Scientist: The target is a PspA/IM30 family protein from Streptomyces.

Target sequence: MRVRDLIRRFRGDQTRAAGVIAGQAVKIRDLEARLETAEAAVVKLMRGGGADIDRVGFLTTELERRARQIDQLRAGVVDDAQTAALRFALQQERAAVRALESRLAMLQAANDGISSPAVAA

Starting nanobody, numbered sequentially along the chain: EVQLQASGGGLVQPGGSLRLSCAASGIDVGRIGMSWYRQAPGKQREVVATILSRGKTAYQDSVEGRFTISRDMAKNTVYLQMNSLKPEDTAVYFCNARDSRGEPADYWGQGTQVTVSS

Predicted complex (target, then binder):
């Protein structure tokens, strides 16, 4: 396997991992915002003077479940972040190699006097 | 096994103070939502104060500013500080824990009587 092929593969892996980490971080931030909104709803229900014991109980239980989901996602994000950083660095180098290969192909086609037929695609 | 033991009730005069304690075992009060409820004779049980697992507190309107829920994670105990007590605060007070790890479960302690009377 050529060094260019290893670099290309490493950069592809980094792009996928970085995308997953970014998606999970956005999801965690969204869940945190929704959790904060739901916590404010519990405060408002209790201040309303009619302590609806069933409704407060239900919301409290769902808040606890969601808080645990966030903690589990954060633990996974920390483990994946180190892997994503390495994979991202490879992606950057593979993109540079790909640009050089495209330039070389264009120069070779110009020397042969043949335009690329890819224009019809 | 989860166990909750509430204590600290008693007879006080209006304007007095009490601190209720809820000692927990089998759960971690820092990771579980904890609440105080009360029930006066002939009335429905009502939520008085809640401390959510992330530390947010919430109070019924009639006690806000007078009651404070807190927890001591080293002692695995939840407290209700009750100040400026009024006759309408007379009730049996219960602590409650809501565990949503696995099957949702609701745990109740035995009540402690609070009587506010001149």
């Amino acid at each position: 396997m050529r060094v260019r092929d290893l670099i290309r593969r490493f950069r592809g892996d980094q792009t996928r991992a970085a995308g997953v980490i970014a998606g999970q971080a956005v999801k965690i931030r969204d869940l945190e915002a929704r959790l904060e909104t739901a916590e404010a709803a519990v405060v408002k229900l209790m201040r309303g003077g009619g302590a609806d014991i069933d409704r407060v109980g239900f919301l409290t239980t769902e808040l606890e479940r969601r808080a645990r989901q966030i903690d589990q996602l954060r633990a996974g994000v920390v483990d994946d972040a180190q892997t994503a950083a390495l994979r991202f660095a490879l992606q950057q180098e593979r993109a540079a190699v790909r640009a050089l290969e495209s330039r070389l192909a264009m120069l070779q086609a110009a020397n042969d006097g043949i335009s690329s037929p890819a224009v019809a695609a | 096994e989860v166990q909750l033991q509430a204590s600290g009730g008693g007879l006080v005069q209006p304007g007095g103070s009490l601190r209720l304690s809820c000692a927990a075992s089998g759960i971690d009060v820092g990771r579980i939502g904890m609440s105080w409820y009360r029930q006066a004779p002939g009335k429905q049980r009502e939520v008085v104060a809640t401390i959510l697992s992330r530390g947010k507190t919430a109070y019924q309107d009639s006690v806000e500013g007078r009651f404070t829920i807190s927890r001591d994670m080293a002692k695995n105990t939840v407290y209700l500080q009750m100040n400026s007590l009024k006759p309408e605060d007379t009730a049996v007070y219960f602590c409650n824990a809501r565990d949503s790890r696995g099957e949702p479960a609701d745990y109740w302690g035995q009540g402690t009587q609070v009587t506010v009377s001149s």

Every structure here, and every gain, loss or tie, is a computational estimate rather than a measurement.

What does G33R/R98N/S100R, in the nanobody's CDR1 and CDR3, do?

Colleague: Predicted affinity falls. Neither version settles into a reliable pose, so contacts cannot say why. The starting design remains the reference.

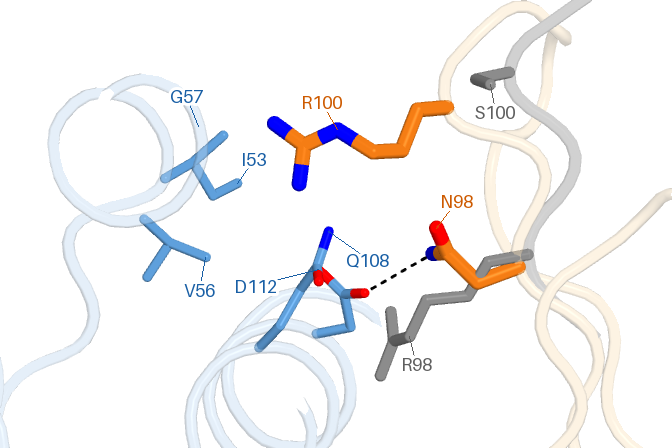
S100R and R98N near target I53, V56 and G57, with the old binder laid onto the new pose, old side chains gray, new ones orange and target residues blue. In every panel, a dashed line is a polar contact in that particular model; only those that persist from model to model count as bonds in the text.

Scientist: What about L52F, in CDR2?

Colleague: It is a better predicted binder and becomes the reference. A credible pose appears, with F52 against target E39, V42, T60 and L63. The broad ring probably covers this partly hydrophobic helical patch better than leucine.

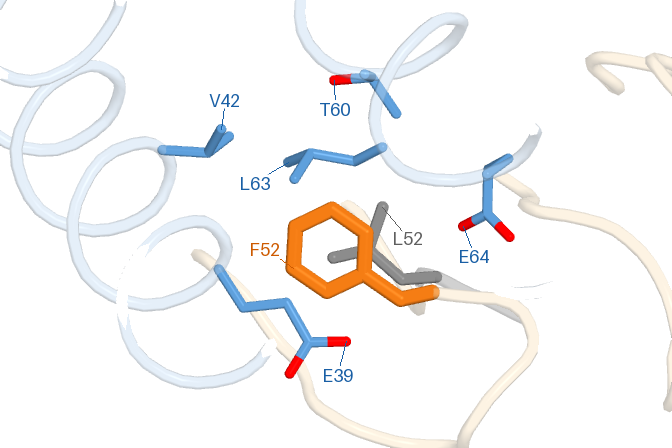
L52F beside target E39, V42, T60 and L63.

Scientist: And V29I in CDR1, together with F52L?

Colleague: That pair is expected to hurt, and the pose becomes uncertain. V29 has no consistent target contact, so losing the ring at 52 is the likelier cause, mirroring the previous step.

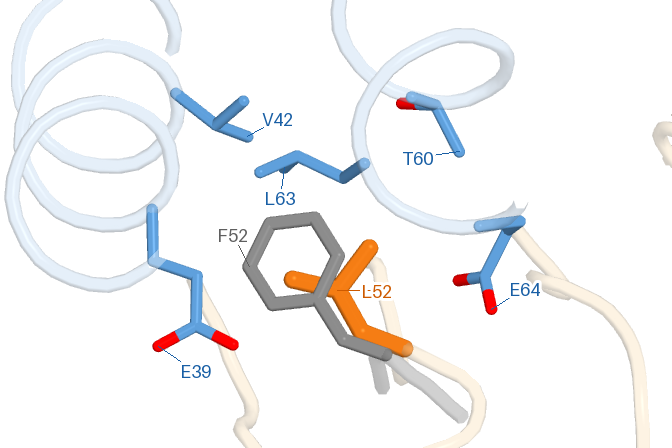
F52L with target E39, V42, T60 and L63.

Scientist: How does F52Y fare?

Colleague: It is a poorer predicted binder, with no dependable pose. Tyrosine adds only a hydroxyl, which may be too bulky or too polar beside target V42 and L63. F52 stays.

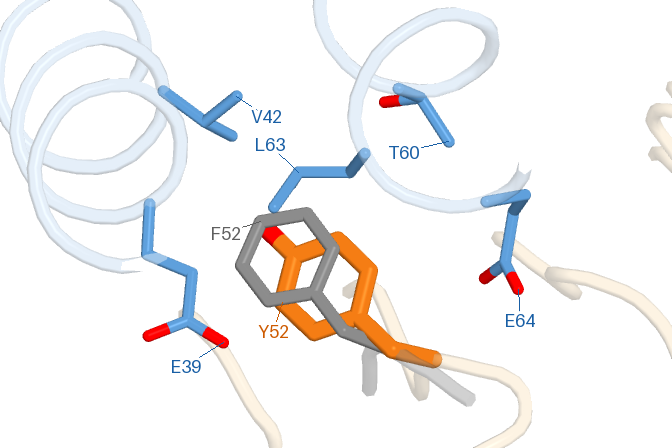
F52Y near target E39, V42, T60 and L63.

Scientist: What happens with F52V/Y59Q, both in CDR2?

Colleague: Predicted affinity falls sharply, and the pose is no longer trustworthy. Valine probably cannot span the ring's patch, but Y59, which grazes target M46 and R47, changes too, so the blame cannot be divided.

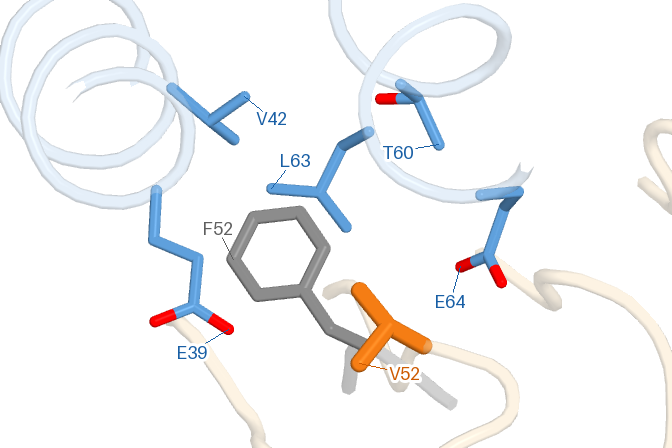
F52V with target E39, V42, T60 and L63.

Scientist: And S53N in CDR2 with P104Y in CDR3?

Colleague: They are expected to hurt, leaving the placement unresolved. In the reference, S53 hydrogen-bonds to target E64 through both backbone and side chain, while P104 brushes target T61 and R65. Asparagine may disturb those bonds, or removing proline may loosen CDR3.

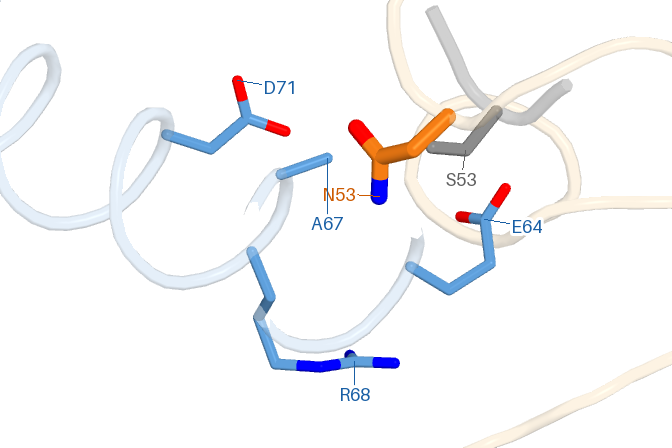
S53N near target E64, A67, R68 and D71.

Scientist: What does G33K/Y59S give?

Colleague: A much poorer predicted binder, without a convincing pose. G33 lies just against target E64, so lysine might lack room despite its complementary charge. Serine also removes the ring at 59, which confounds that reading.

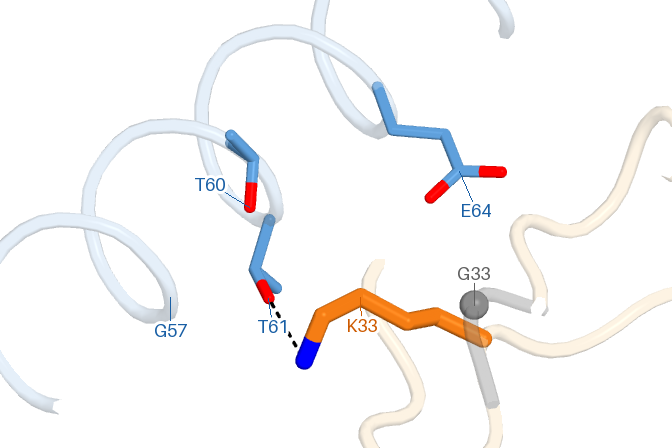
G33K beside target G57, T60, T61 and E64.

Scientist: Suppose F52Y is paired with S53E?

Colleague: Predicted affinity falls steeply, and no clear pose survives. Tyrosine is already unfavorable alone. Glutamate plausibly adds repulsion, replacing a hydrogen-bond donor to target E64 with a like charge.

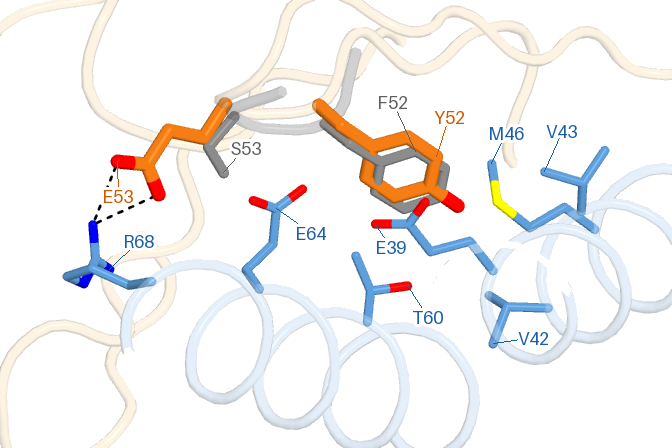
F52Y/S53E with target E39, V42, T60, E64 and R68.

Scientist: And F52D/Y59N?

Colleague: This is expected to hurt badly, and the pose is again doubtful. Aspartate would put a short, charged group by target V42, L63 and acidic E39, probably a bad match. The share due to Y59N is unknown.

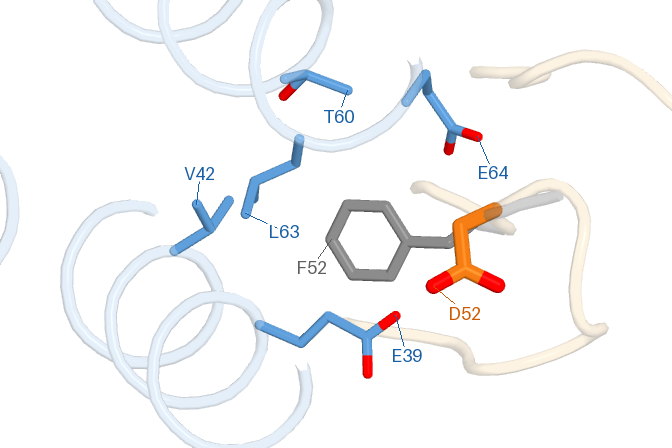
F52D laid onto the earlier design's pose, near target E39, V42, T60 and L63.

Scientist: What about R31H in CDR1 with A105Y in CDR3?

Colleague: Predicted affinity rises, making this the reference. Y105 rests on target T61, which alanine does not steadily reach, while neither residue at 31 has a lasting contact. The added surface may explain the gain, though it is not isolated. Binder R101 also comes close to target R68, a like charge.

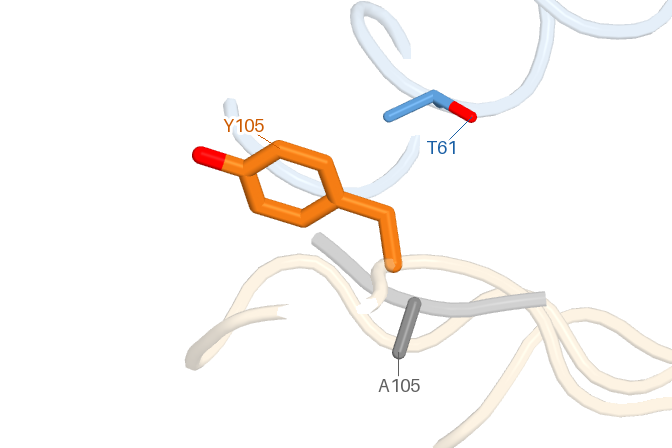
A105Y beside target T61.

Scientist: How does R101K, in CDR3, compare?

Colleague: Predicted affinity is essentially unchanged, so R101 stays. Lysine gives up arginine's packing against target R68 but keeps a positive charge nearby. Binder S100 gains a hydrogen bond to that arginine, perhaps compensating.

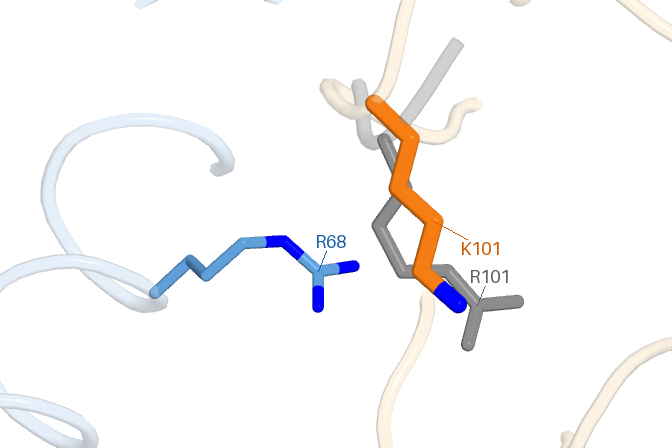
R101K near target R68.

Scientist: And F52Y/R98P?

Colleague: It is a far poorer predicted binder that cannot be placed reliably. In the reference, R98 lies along target G57 and T60 and hydrogen-bonds to T61. Proline lacks that reach and constrains the backbone, probably compounding the cost of tyrosine at 52.

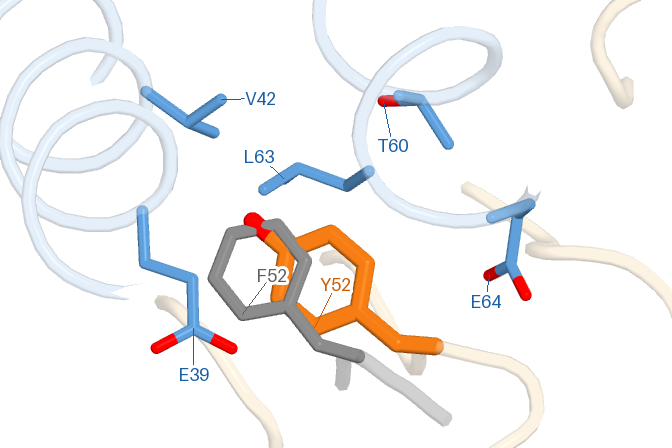
F52Y with target E39, V42, T60 and L63.

Scientist: What comes of I32K in CDR1 with S100Y in CDR3?

Colleague: The pair is expected to help and becomes the reference. S100 touches target R65, whereas Y100 lies against both E64 and R65, whose long side chains can support a ring. K32, unlike isoleucine, approaches target R68, an apparently unhelpful like charge.

Binder H31 and G33 gain backbone hydrogen bonds to target R68 and E64 respectively, and R98 bonds to target T60. Meanwhile, binder S53 loses its bonds to target E64, and T50 leaves target M46. With so much shifting, neither mutation earns sole credit.

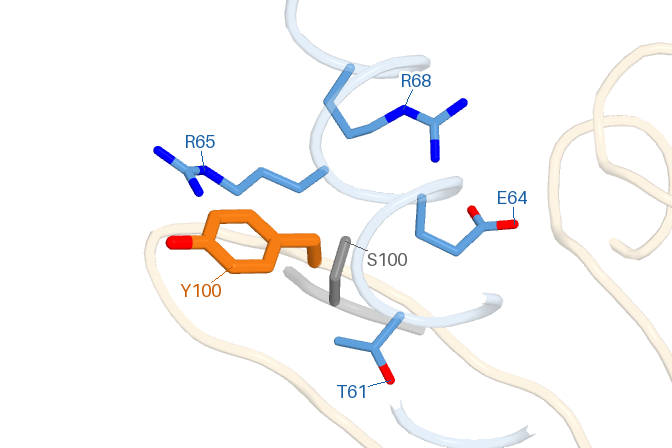
S100Y among target T61, E64, R65 and R68.

Scientist: And R101S?

Colleague: Predicted affinity falls, so the reference stands. Neither residue consistently touches the target here, suggesting an indirect effect. Binder R98 loses its hydrogen bond to target T60, but S53 regains its bonds to target E64, so the contacts give no clean explanation.

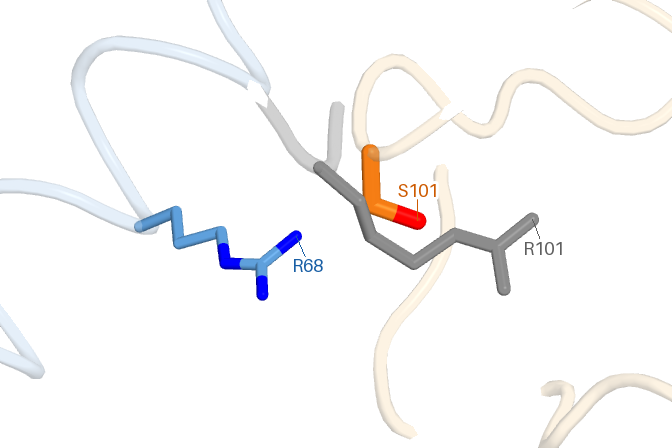
R101S near target R68.

Scientist: What about G33A/A58G/R101S, one in each CDR?

Colleague: This is a better predicted binder and the new reference. A33 nestles against target E64, replacing glycine's backbone hydrogen bond. In CDR2, A58's packing on target V43 gives way to G58 skimming V43 and M46. S101 still makes no lasting contact.

In the framework, R45 meets target I53, while E46 and V47 shift from target G50 to G49. Binder K32 also no longer crowds target R68. The nanobody may be seated better overall. Since R101S is unfavorable alone, the gain presumably needs at least one of the other mutations.

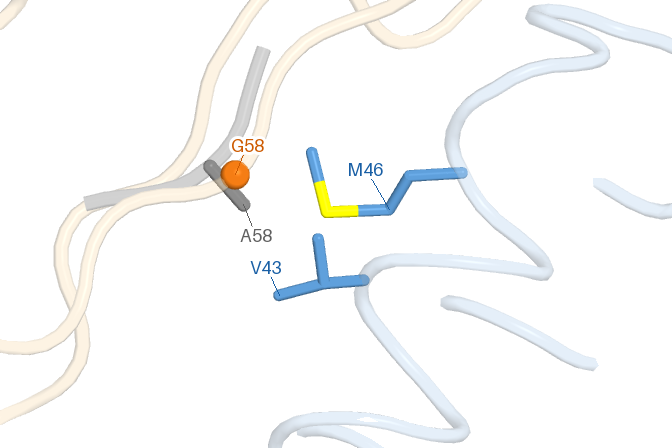
A58G beside target V43 and M46.

Scientist: What does D99E do in CDR3?

Colleague: It is expected to make little difference, and D99 stays. Aspartate forms a salt bridge with target R68 but also sits near acidic target E64. Glutamate only grazes target T61 and E64, so the lost attraction and eased repulsion may cancel.

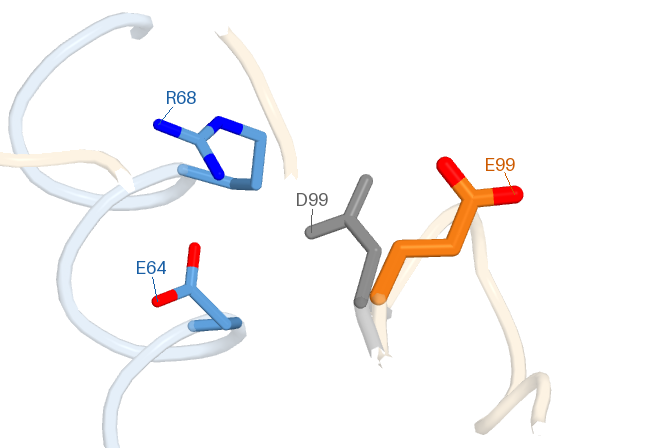
D99E with target E64 and R68.

Scientist: And D28K, in CDR1?

Colleague: It gives a poorer predicted binder and is dropped. Neither side chain holds a target contact, so the interface does not explain it. Reversing the charge might affect loop shape or longer-range electrostatics.

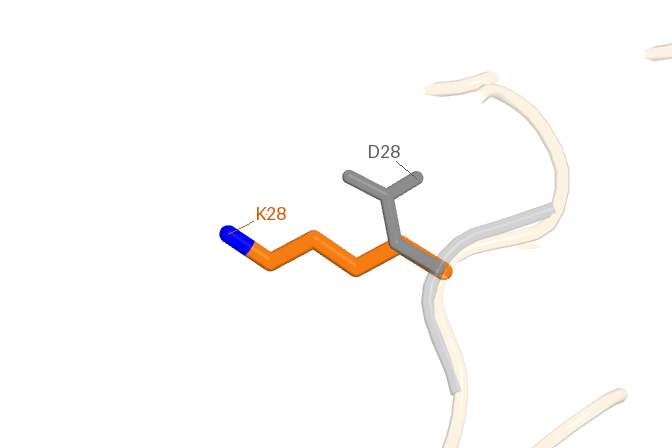
D28K, with no target residue close enough to be drawn.

Scientist: What if D28K and D99E are combined?

Colleague: Predicted affinity falls. K28 remains off the interface, and E99 again gives up the salt bridge to target R68. Binder E46 and V47 lose their packing with target G49, and S53 loses a hydrogen bond to target R68. The single mutations point to D28K as the likelier cause.

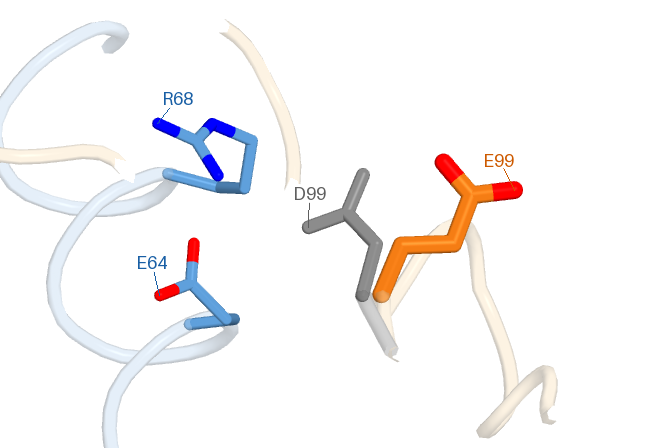
D99E, from D28K/D99E, near target E64 and R68.

Scientist: Which design is best overall?

Colleague: The standing reference, carrying R31H/I32K/G33A/L52F/A58G/S100Y/R101S/A105Y. It is a far better predicted binder than the start, though confidence in its interface is only moderate.

Its sequence: EVQLQASGGGLVQPGGSLRLSCAASGIDVGHKAMSWYRQAPGKQREVVATIFSRGKTGYQDSVEGRFTISRDMAKNTVYLQMNSLKPEDTAVYFCNARDYSGEPYDYWGQGTQVTVSS

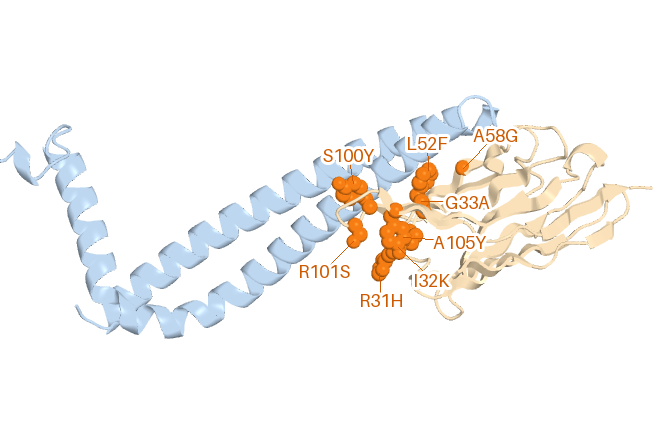
The whole final complex, target pale blue and binder pale orange, with side chains that differ from the start as orange spheres.

Scientist: So what does this target want from a binder?

Colleague: Most clearly, the predictions favor phenylalanine at binder position 52, against target V42, V43, T60 and L63. Beside it, the small hydrogen-bonding S53 meets target E64 and R68, and positive R54 pairs with target E39.

In CDR3, they favor a long arginine at 98 along target G57 and T60, and tolerate either acid at 99. Tyrosines at 100 and 105 and small residues at 33 and 58 belong to improved combinations, but none is tested alone. Y100 covers target T61 and R65, while Y105 has no steady contact in the final model.

The framework matters to the modelled interface too. Y37, R45 and V47, with T50 from CDR2, supply packing around target M46, G49 and I53, while binder D61 and E64 form salt bridges with target R47.

The predictions disfavor leucine or tyrosine at 52 and lysine at 28. Valine or aspartate at 52, long positive side chains at 33, asparagine or glutamate at 53, and replacements for Y59 or R98 also look best avoided, though that evidence comes only from combined mutations.